The target was UPF0235 protein A3E88_03555, from a Legionellales bacterium: MKSDLQLKIYLQPGAKKSEIVGKHGECVKIKVQSQPVDGKANEALINFLSEKFSIAKSSISITAGLKSRFKTICIKNCDEQCGIQIQKILNGEL
The parent at the outset was a 122-residue nanobody (VHH): QVQLQESGGGLVQAGGSLRLSCAASGSIFSSDLMGWYRQAPGKEREFVATISYGGSTDYADSVKGRFTISRDNAKNTVYLQMNSLKPEDTAVYYCAVYRPYGSPVLFRDAYWGQGTQVTVSS

This is the structural model for those sequences.
């Protein structure tokens, strides 16, 4: 069965490398290697999540916070294995 | 074991307003988010808004400033005030409960209702 997941992110652009840093309040803090411009930081975030979670870029959207450091990410049509993998990656970094 | 009953949908002219309601029965936890998705024919489901037990809200950028979500915790009821409606808001609106999914920063849409049709004519 496939479902949509929501991920709460605090995004910090301008890093030397993209990485999950840890918990930041009710969000996961993610640094991305990008210029601190909304469009480029958002693109870098989507690219990073696609590679980190091994999911297609087309399944990832920023549904809230396009111009904010506080973002809500939707990961669409995630089956149970996809969801478990994402949970494992997040729990390993937090 | 959560049932969601939406109401308040209908036909409205562009620029108009509608107020959706969703009553939940069953076990709603304080860690749950309540909210709304929408789906137009032939399109993927689209996040609209969520609200936490404590009143913290989150909106899709496409509706921010036009829609307001609110919640009555005593009645386990969530509301969506939809103003300045546009034809592109035409969709079936689903009430949903988002429950933490193995991490405090990750949520899954655990329950949703049957939906209520909103049609915005030009």
């Amino acid at each position: 069965m496939k479902s949509d997941l929501q991920l709460k992110i605090y995004l910090q652009p301008g890093a030397k490398k993209s990485e999950i840093v840890g918990k930041h309040g009710e969000c996961v803090k993610i640094k991305v290697q990008s210029q601190p411009v909304d469009g480029k930081a958002n693109e870098a975030l989507i690219n990073f999540l696609s590679e980190k979670f091994s999911i297609a870029k087309s399944s990832i959207s920023i549904t809230a916070g396009l111009k904010s450091r506080f973002k809500t990410i939707c990961i669409k049509n995630c089956d149970e294995q996809c969801g478990i993998q994402i949970q494992k990656i997040l729990n390993g970094e937090l | 074991q959560v049932q969601l009953q939406e109401s308040g949908g209908g036909l409205v002219q562009a620029g108009g307003s509608l107020r959706l309601s969703c009553a939940a029965s069953g076990s709603i936890f304080s860690s749950d988010l309540m909210g709304w998705y929408r789906q137009a024919p032939g399109k993927e489901r689209e996040f609209v808004a969520t609200i936490s037990y404590g009143g913290s809200t989150d909106y899709a950028d496409s509706v921010k400033g036009r829609f307001t979500i609110s919640r009555d915790n005593a009645k386990n009821t969530v509301y969506l005030q939809m103003n300045s409606l546009k034809p592109e808001d035409t969709a079936v609106y689903y009430c949903a409960v988002y429950r933490p999914y193995g991490s405090p920063v990750l949520f899954r849409d655990a329950y949703w209702g049957q939906g209520t049709q909103v049609t915005v004519s030009s």

Every structure and every binding outcome given here came out of a structure prediction model; none was measured. Residues are numbered sequentially along each chain, not by an antibody scheme.

The site centred on a target strand, S3 to K8, which ran between a second strand (K23, C27, V28) and a helix (G83, I86, Q87, L90). It mixed greasy side chains (L5, L7, V28, I86, L90) with charged ones (D4, K8, K23). The nanobody met it mainly through CDR3. There, L106 sat among L5, L7, I86 and L90, V105 lay against L7, C27 and V28, and the backbones of V105 and F107 paired with those of K8 and Q6. Framework residues R45, F47 and D61 and CDR2 residue D58 held the edges, with R45 salt-bridged to D4 and D58 to K8.

The first mutant was G102T/L106A, both in CDR3. G102 offered a backbone hydrogen bond to N91, while L106 filled the greasy pocket just described. The pair was expected to reduce affinity greatly, so the parent stayed. The model gave no trustworthy placement for the mutant, so its new contacts can't be read. Alanine is much smaller than leucine and probably left the pocket underfilled, though G102T may have contributed.

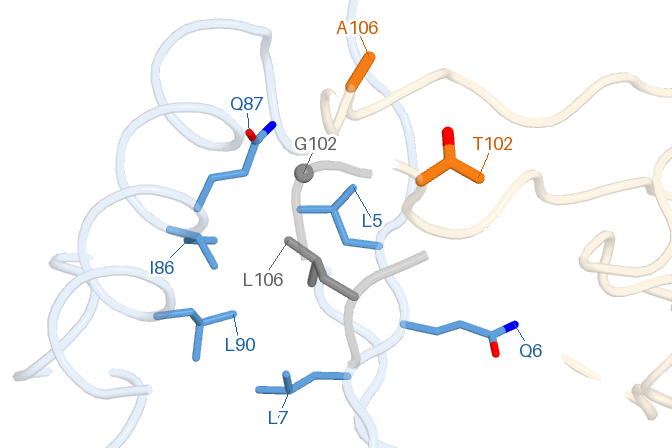
L106A and G102T, laid onto the earlier design's pose, near target residues L5, L7, I86 and L90; old side chains are gray, new ones orange and the target blue. Dashes in these pictures mark polar contacts in a single prediction; some don't hold up in repeat predictions, and the text doesn't count them.

Next came V105M/F107Y/D109V, three neighbours in CDR3. V105 lay against L7, C27 and V28; F107 rested on K8; the D109 side chain hydrogen-bonded to the backbone of D4. This mutant was expected to enhance affinity greatly and became the parent. M105 now reached K23, C27 and V28, Y107 kept its backbone pairing with Q6, and V109 paired with D4 through the backbone and packed against it. The salt bridge from D58 to K8 was lost. Removing an acid beside acidic D4 may have eased repulsion, but the three substitutions can't be credited separately.

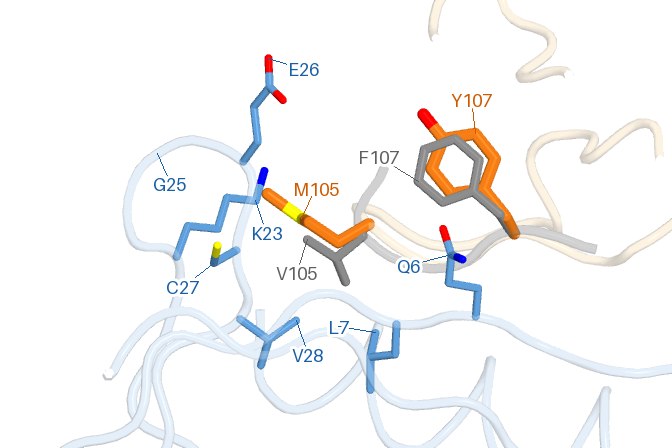
V105M and F107Y near target residues Q6, K23, C27 and V28.

L33A/Y101L/R108F followed. L33, in CDR1, only grazed Q6. Y101 covered L5, G83 and Q87 and gave Q87 a backbone hydrogen bond, and R108 lay along S3 and L5. Affinity was expected to fall greatly, and the parent was kept. L101 retained G83 and the backbone bond, F108 moved onto S3, D79 and E80, and A33 touched nothing steadily. The unedited Y98 also let go of Q6. Lost cover over L5 may be part of the reason, with the blame unassigned among the three.

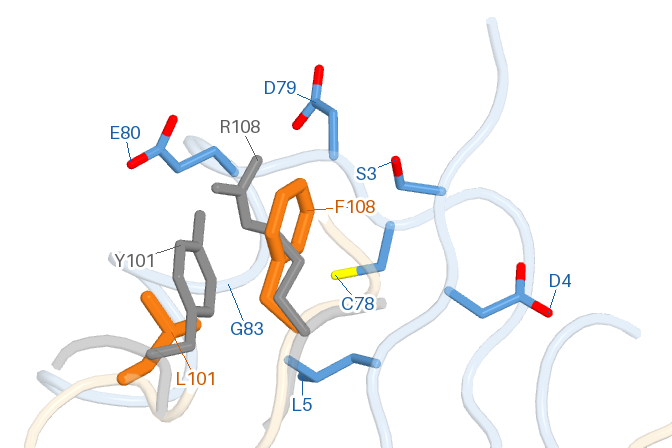
Y101L and R108F near target residues S3, L5, D79, E80 and G83.

In Y98F/Y101W/L106V, all three substitutions fell in CDR3. Y98 packed against Q6, Y101 against L5, G83 and Q87, and L106 against L5, L7, I86, Q87 and L90. The mutant was expected to reduce affinity greatly and was dropped. F98 held Q6 and W101 held G83 and Q87, but V106 made only light contact with L5, Q6, L7 and L90. Valine is shorter than leucine, which probably left the pocket poorly filled.

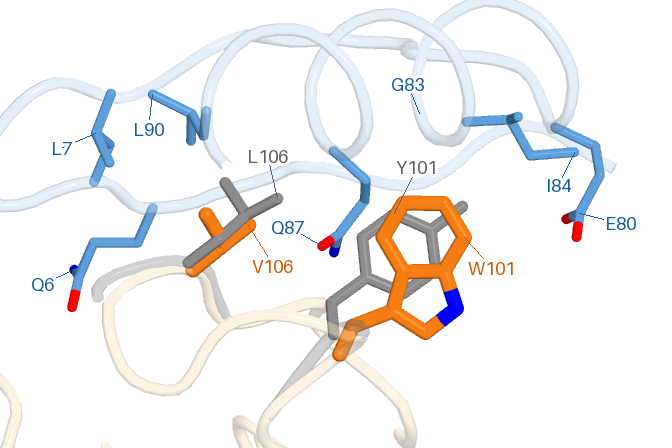
Y101W and L106V near target residues L7, G83, Q87 and L90.

The mutant Y98A/R108F removed the ring that rested on Q6 and replaced the arginine lying on S3 and L5 with another ring. It, too, was expected to reduce affinity greatly, leaving the parent unchanged. F108 did cover S3 and L5, but A98 reached nothing steadily, and Y101 lost both L5 and its backbone bond to Q87. Two large aromatic side chains, Y101 and F108, may have competed for the space around L5.

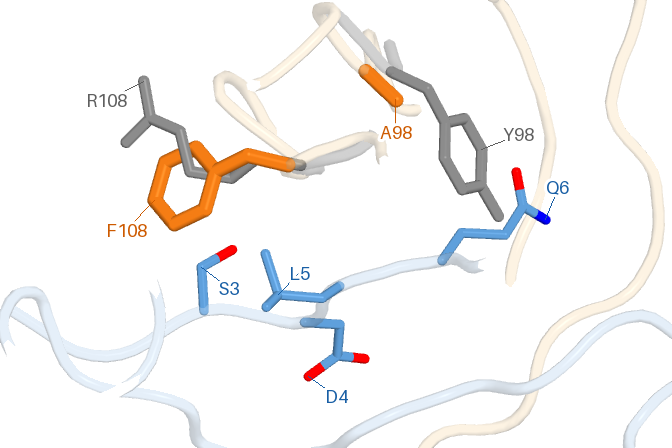
Y98A and R108F near target residues S3, D4, L5 and Q6.

Y98A/Y101L/R108F repeated those two substitutions and added a third, at the residue that covered L5, G83 and Q87. This mutant was expected to enhance affinity, and it became the parent. L101 kept only G83, while F108 now spread over S3, L5, D79 and E80. Elsewhere, Y37 came to rest on D4 and E44 on K76. Since the previous mutant differed only at 101, the smaller leucine appears to be what made the other two acceptable, probably by giving F108 room.

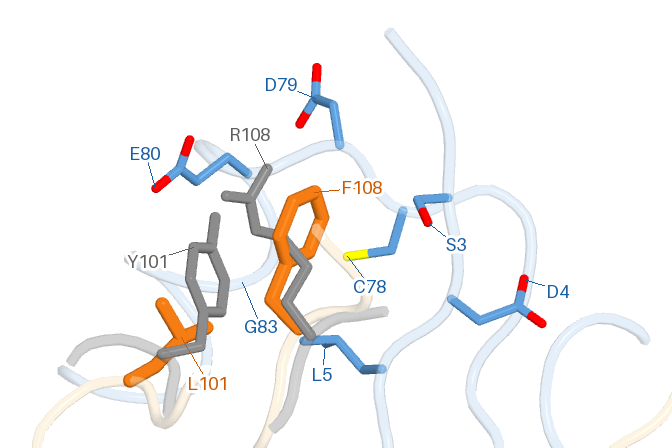
Y101L and R108F near target residues S3, L5, D79, E80 and G83.

L101V/L106W/F108W then changed three hydrophobic CDR3 residues: L101 on G83, L106 in its pocket, and F108 on S3, L5, D79 and E80. Affinity was expected to drop greatly, and the parent stood. V101 merely skimmed Q87, yet W106 kept every pocket contact and W108 even added C78 and G83. The contacts therefore don't account for the size of the loss; tryptophan's bulk may have strained the fit.

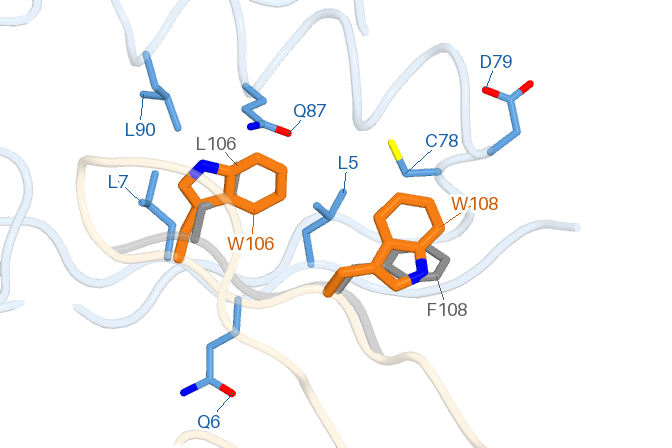
L106W and F108W near target residues L5, L7, D79, Q87 and L90.

With L33F/S103T/L106I, the first two positions had little to lose: L33 grazed Q6 and S103 grazed Q87. L106 still filled the pocket. A great reduction in affinity was expected, and the mutant was set aside. F33 found no steady partner, T103 still only skimmed Q87, and I106 lost I86. F108 also lost L5. Isoleucine is as large as leucine but shaped differently, so it may have suited the pocket less well, though the other two substitutions can't be excluded.

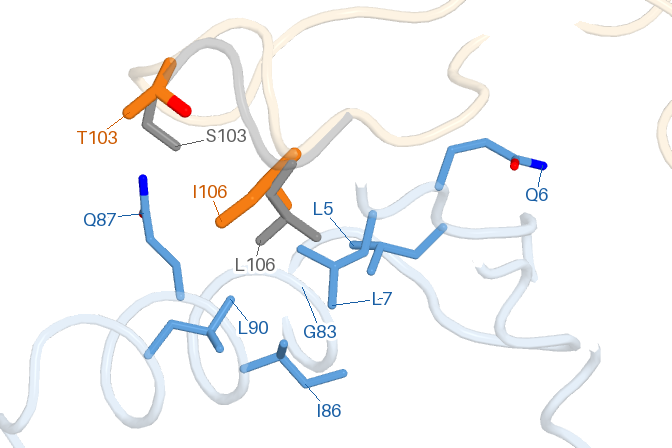
L106I and S103T near target residues L5, L7, I86, Q87 and L90.

L33F/D58S/G102N touched three loops. L33 grazed Q6, the CDR2 residue D58 hydrogen-bonded to T72, and G102 brushed Q87. The expected result was a great reduction in affinity, so the parent remained. S58 lost T72 and made only slight contact with A64; F33 skimmed K8, and N102 did no more than G102 had. Serine is shorter than aspartate and uncharged, which probably suited this edge near K8 less well.

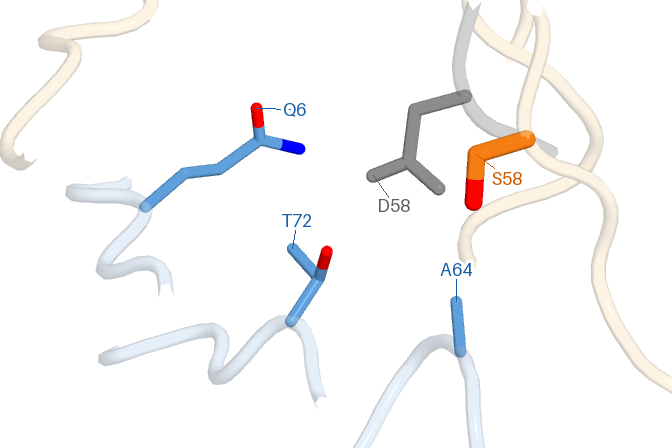
D58S near target residues Q6, A64 and T72.

In M105V/F108R, M105 had spanned K23, E26, C27, V28 and L94 while pairing with K8 through the backbone, and F108 had covered S3, L5, D79 and E80. The mutant was expected to reduce affinity greatly and wasn't carried forward. V105 kept the pairing but packed only against L7 and C27, and R108 only against S3 and L5. The shorter valine probably couldn't cover what methionine had.

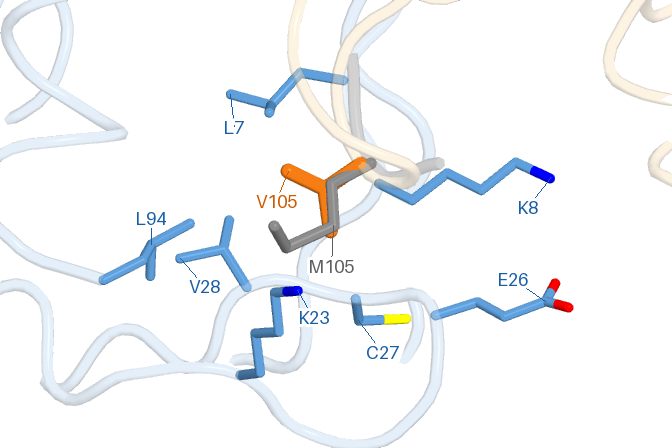
M105V near target residues L7, K23, C27, V28 and L94.

M105T/F108R put threonine, a small polar residue, at the first of those positions and arginine again at the second. It was expected to reduce affinity, this time plainly rather than greatly, and the parent held. T105 kept the pairing with K8 and touched E26, C27 and V28. The R108 side chain hydrogen-bonded to S3 and to the backbone of C78 and D79. Those polar gains apparently didn't repay the hydrophobic cover given up.

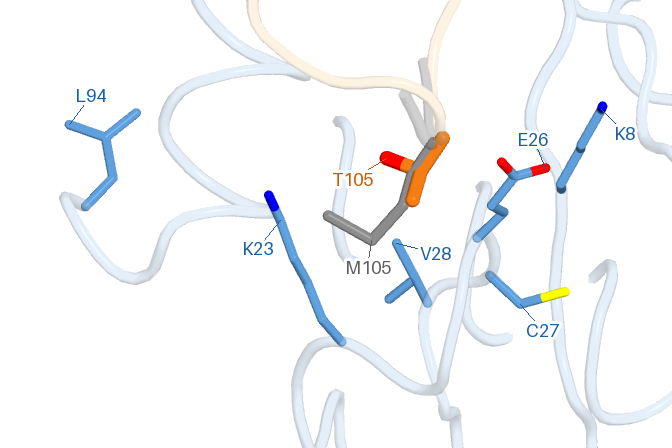
M105T near target residues K8, K23, E26, C27 and V28.

M105V/Y107S paired valine at 105 with a change at Y107, whose one listed contact was its backbone pairing with Q6. Affinity was expected to be greatly reduced, and the parent was retained. V105 held K8, E26, C27 and V28 but not K23 or L94, and S107 kept its pairing. Valine's shorter reach may explain part of this; the contacts show no cost for losing the tyrosine ring.

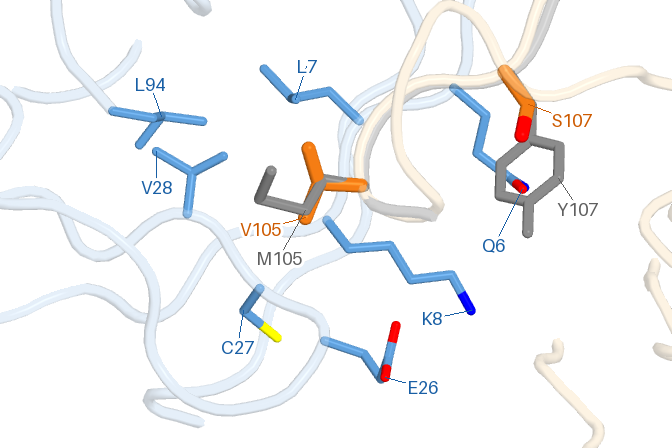
M105V and Y107S near target residues Q6, K8, C27, V28 and L94.

D58H/Y59W lay in CDR2, where D58 hydrogen-bonded to T72 and Y59 brushed A64. The mutant was expected to reduce affinity greatly and went no further. H58 made only light contact with K8 and T72, and W59 with T63 and A64. Histidine lacks aspartate's negative charge, a probable disadvantage beside K8, although Y59W may share the blame.

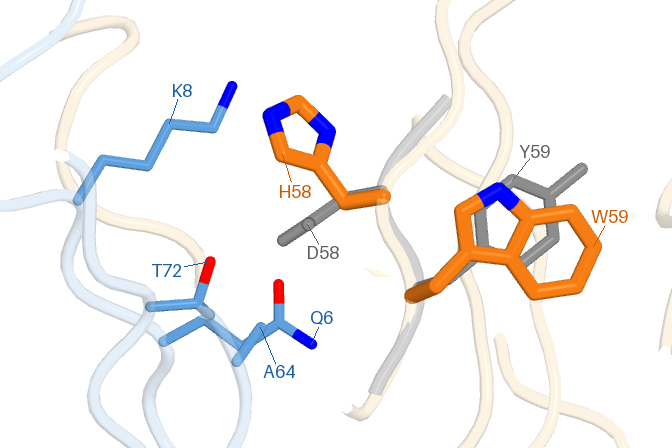
D58H and Y59W near target residues K8, A64 and T72.

S30R/S103G altered two residues with almost no role at the interface: S30, in CDR1, had no steady contact, and S103 only brushed Q87. This mutant was expected to enhance affinity and became the parent. Neither R30 nor G103 touched the target steadily, so the contacts don't explain the gain, and nothing separates the two substitutions.

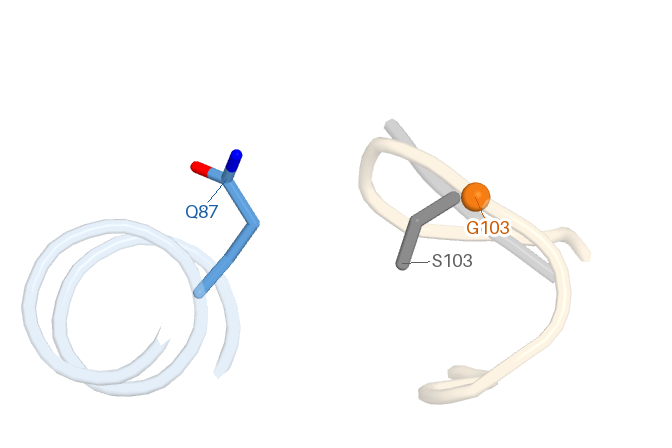
S103G near target residue Q87.

M105V/F108R was then tried on this new parent, in which M105 covered K23, C27 and V28, and F108 still lay on S3, L5, D79 and E80. It was again expected to reduce affinity greatly, and the parent stayed. V105 reached only L7 and C27. R108 bonded to S3 and, through its side chain, to the backbone of C78 and D79, while R45 lost its salt bridge with D4. As before, lost hydrophobic cover is the likeliest reason.

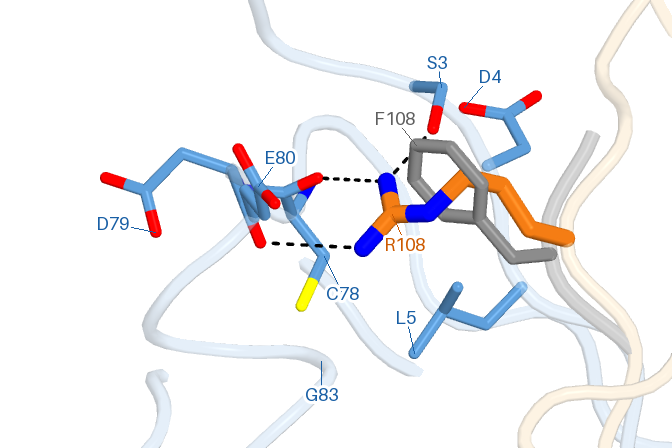
F108R near target residues S3, L5, C78, D79 and E80.

P104V/Y107A/V109F changed a proline resting on E26, a tyrosine paired with Q6 by its backbone, and a valine bound to S3 and D4 by its backbone and packed against D4. Affinity was expected to fall greatly, and the mutant was discarded. V104 lost E26, A107 kept its pairing, and F109 kept its backbone bonds but packed against Q6 instead of D4. Phenylalanine may have been too large for that spot, but the three effects can't be separated.

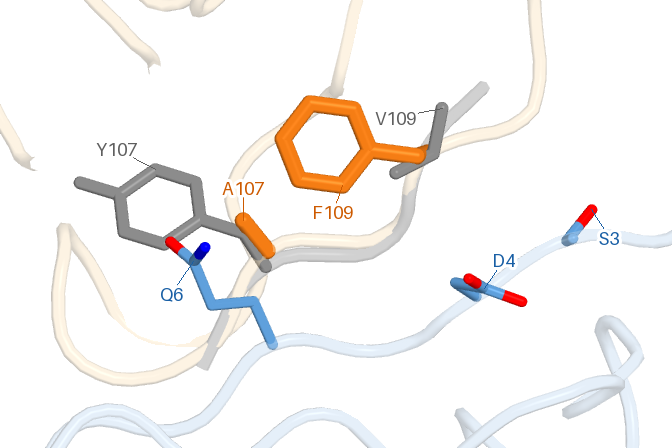
Y107A and V109F near target residues S3, D4 and Q6.

In T50G/Y59V/L106F, T50 and Y59 of CDR2 only skimmed Q6 and A64, whereas L106 packed against L5, L7, I86 and Q87. A great reduction in affinity was expected, and the parent was kept. G50 touched nothing steadily and V59 still grazed A64. F106 held all the old pocket contacts and added L90, so the contacts don't explain the loss; the bulkier ring may simply have fitted poorly.

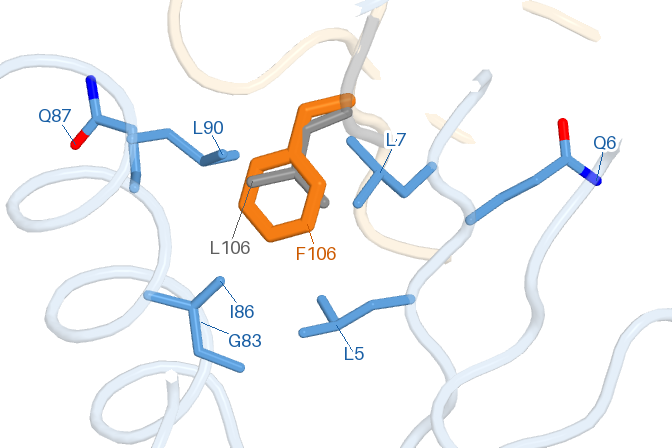
L106F near target residues L5, L7, I86, Q87 and L90.

Y107W/F108R/V109I changed three consecutive residues: Y107 paired with Q6, F108 lay on S3, L5, D79 and E80, and V109 was bound to S3 and D4. The mutant was expected to reduce affinity greatly, so the parent was unchanged. W107 kept its pairing, I109 kept D4 but lost the backbone bond to S3, and R108 exchanged its cover over D79 and E80 for hydrogen bonds. That exchange probably hurt, as it seemed to before, though its neighbours changed too.

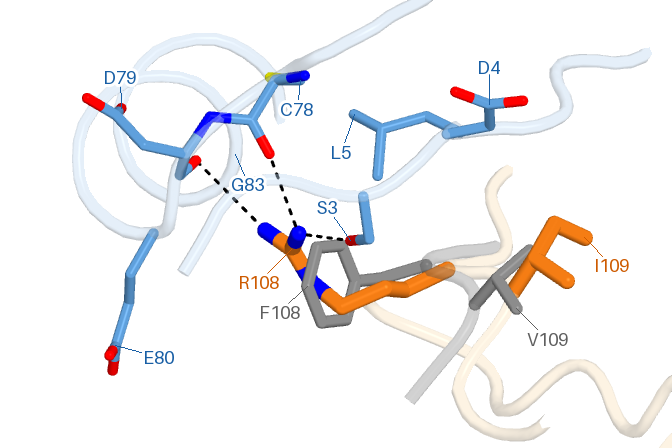
F108R and V109I near target residues S3, D4, L5, D79 and E80.

The best design was therefore the S30R/S103G mutant, which was expected to have greatly enhanced affinity over the starting nanobody: QVQLQESGGGLVQAGGSLRLSCAASGSIFRSDLMGWYRQAPGKEREFVATISYGGSTDYADSVKGRFTISRDNAKNTVYLQMNSLKPEDTAVYYCAVARPLGGPMLYFVAYWGQGTQVTVSS

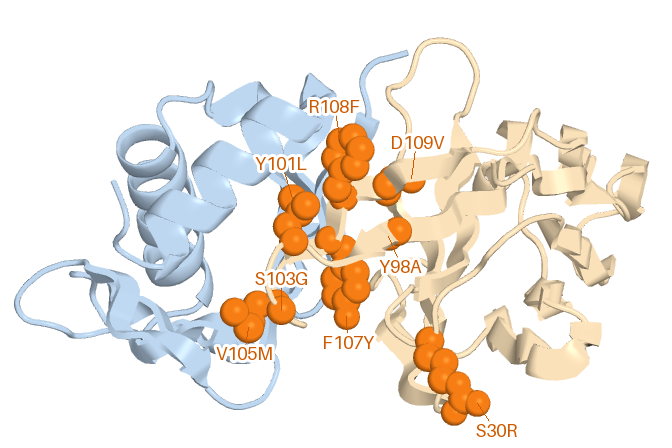
The whole final complex, with the target in pale blue, the binder in pale orange and the side chains that differ from the start as orange spheres.

For this target, the predictions favored a CDR3 that ran along the S3 to K8 strand, holding it by backbone pairing and covering it with well-sized hydrophobic side chains. Position 106 carried the centre and favored leucine: alanine, valine, isoleucine, phenylalanine and tryptophan all appeared in mutants predicted to be far weaker, though always alongside other substitutions. Position 105 favored a long, flexible hydrophobic residue, methionine, over valine or threonine. Position 108 favored phenylalanine across S3, L5, D79 and E80, but only when 101 was leucine, and returning to arginine never helped in the company it kept. At 109, a modest hydrophobic residue beside D4 looked better than an acid or a large ring.

At the edges, the predictions favored keeping aspartate at 58, near K8 and T72, and the basic R45 facing D4. Position 107 contributed mainly through its backbone, so the preference for tyrosine there remains unexplained, as does the benefit of S30R/S103G. The things to avoid were a shrunken or overfilled pocket at 106, crowding around L5, and trading hydrophobic cover for polar contacts.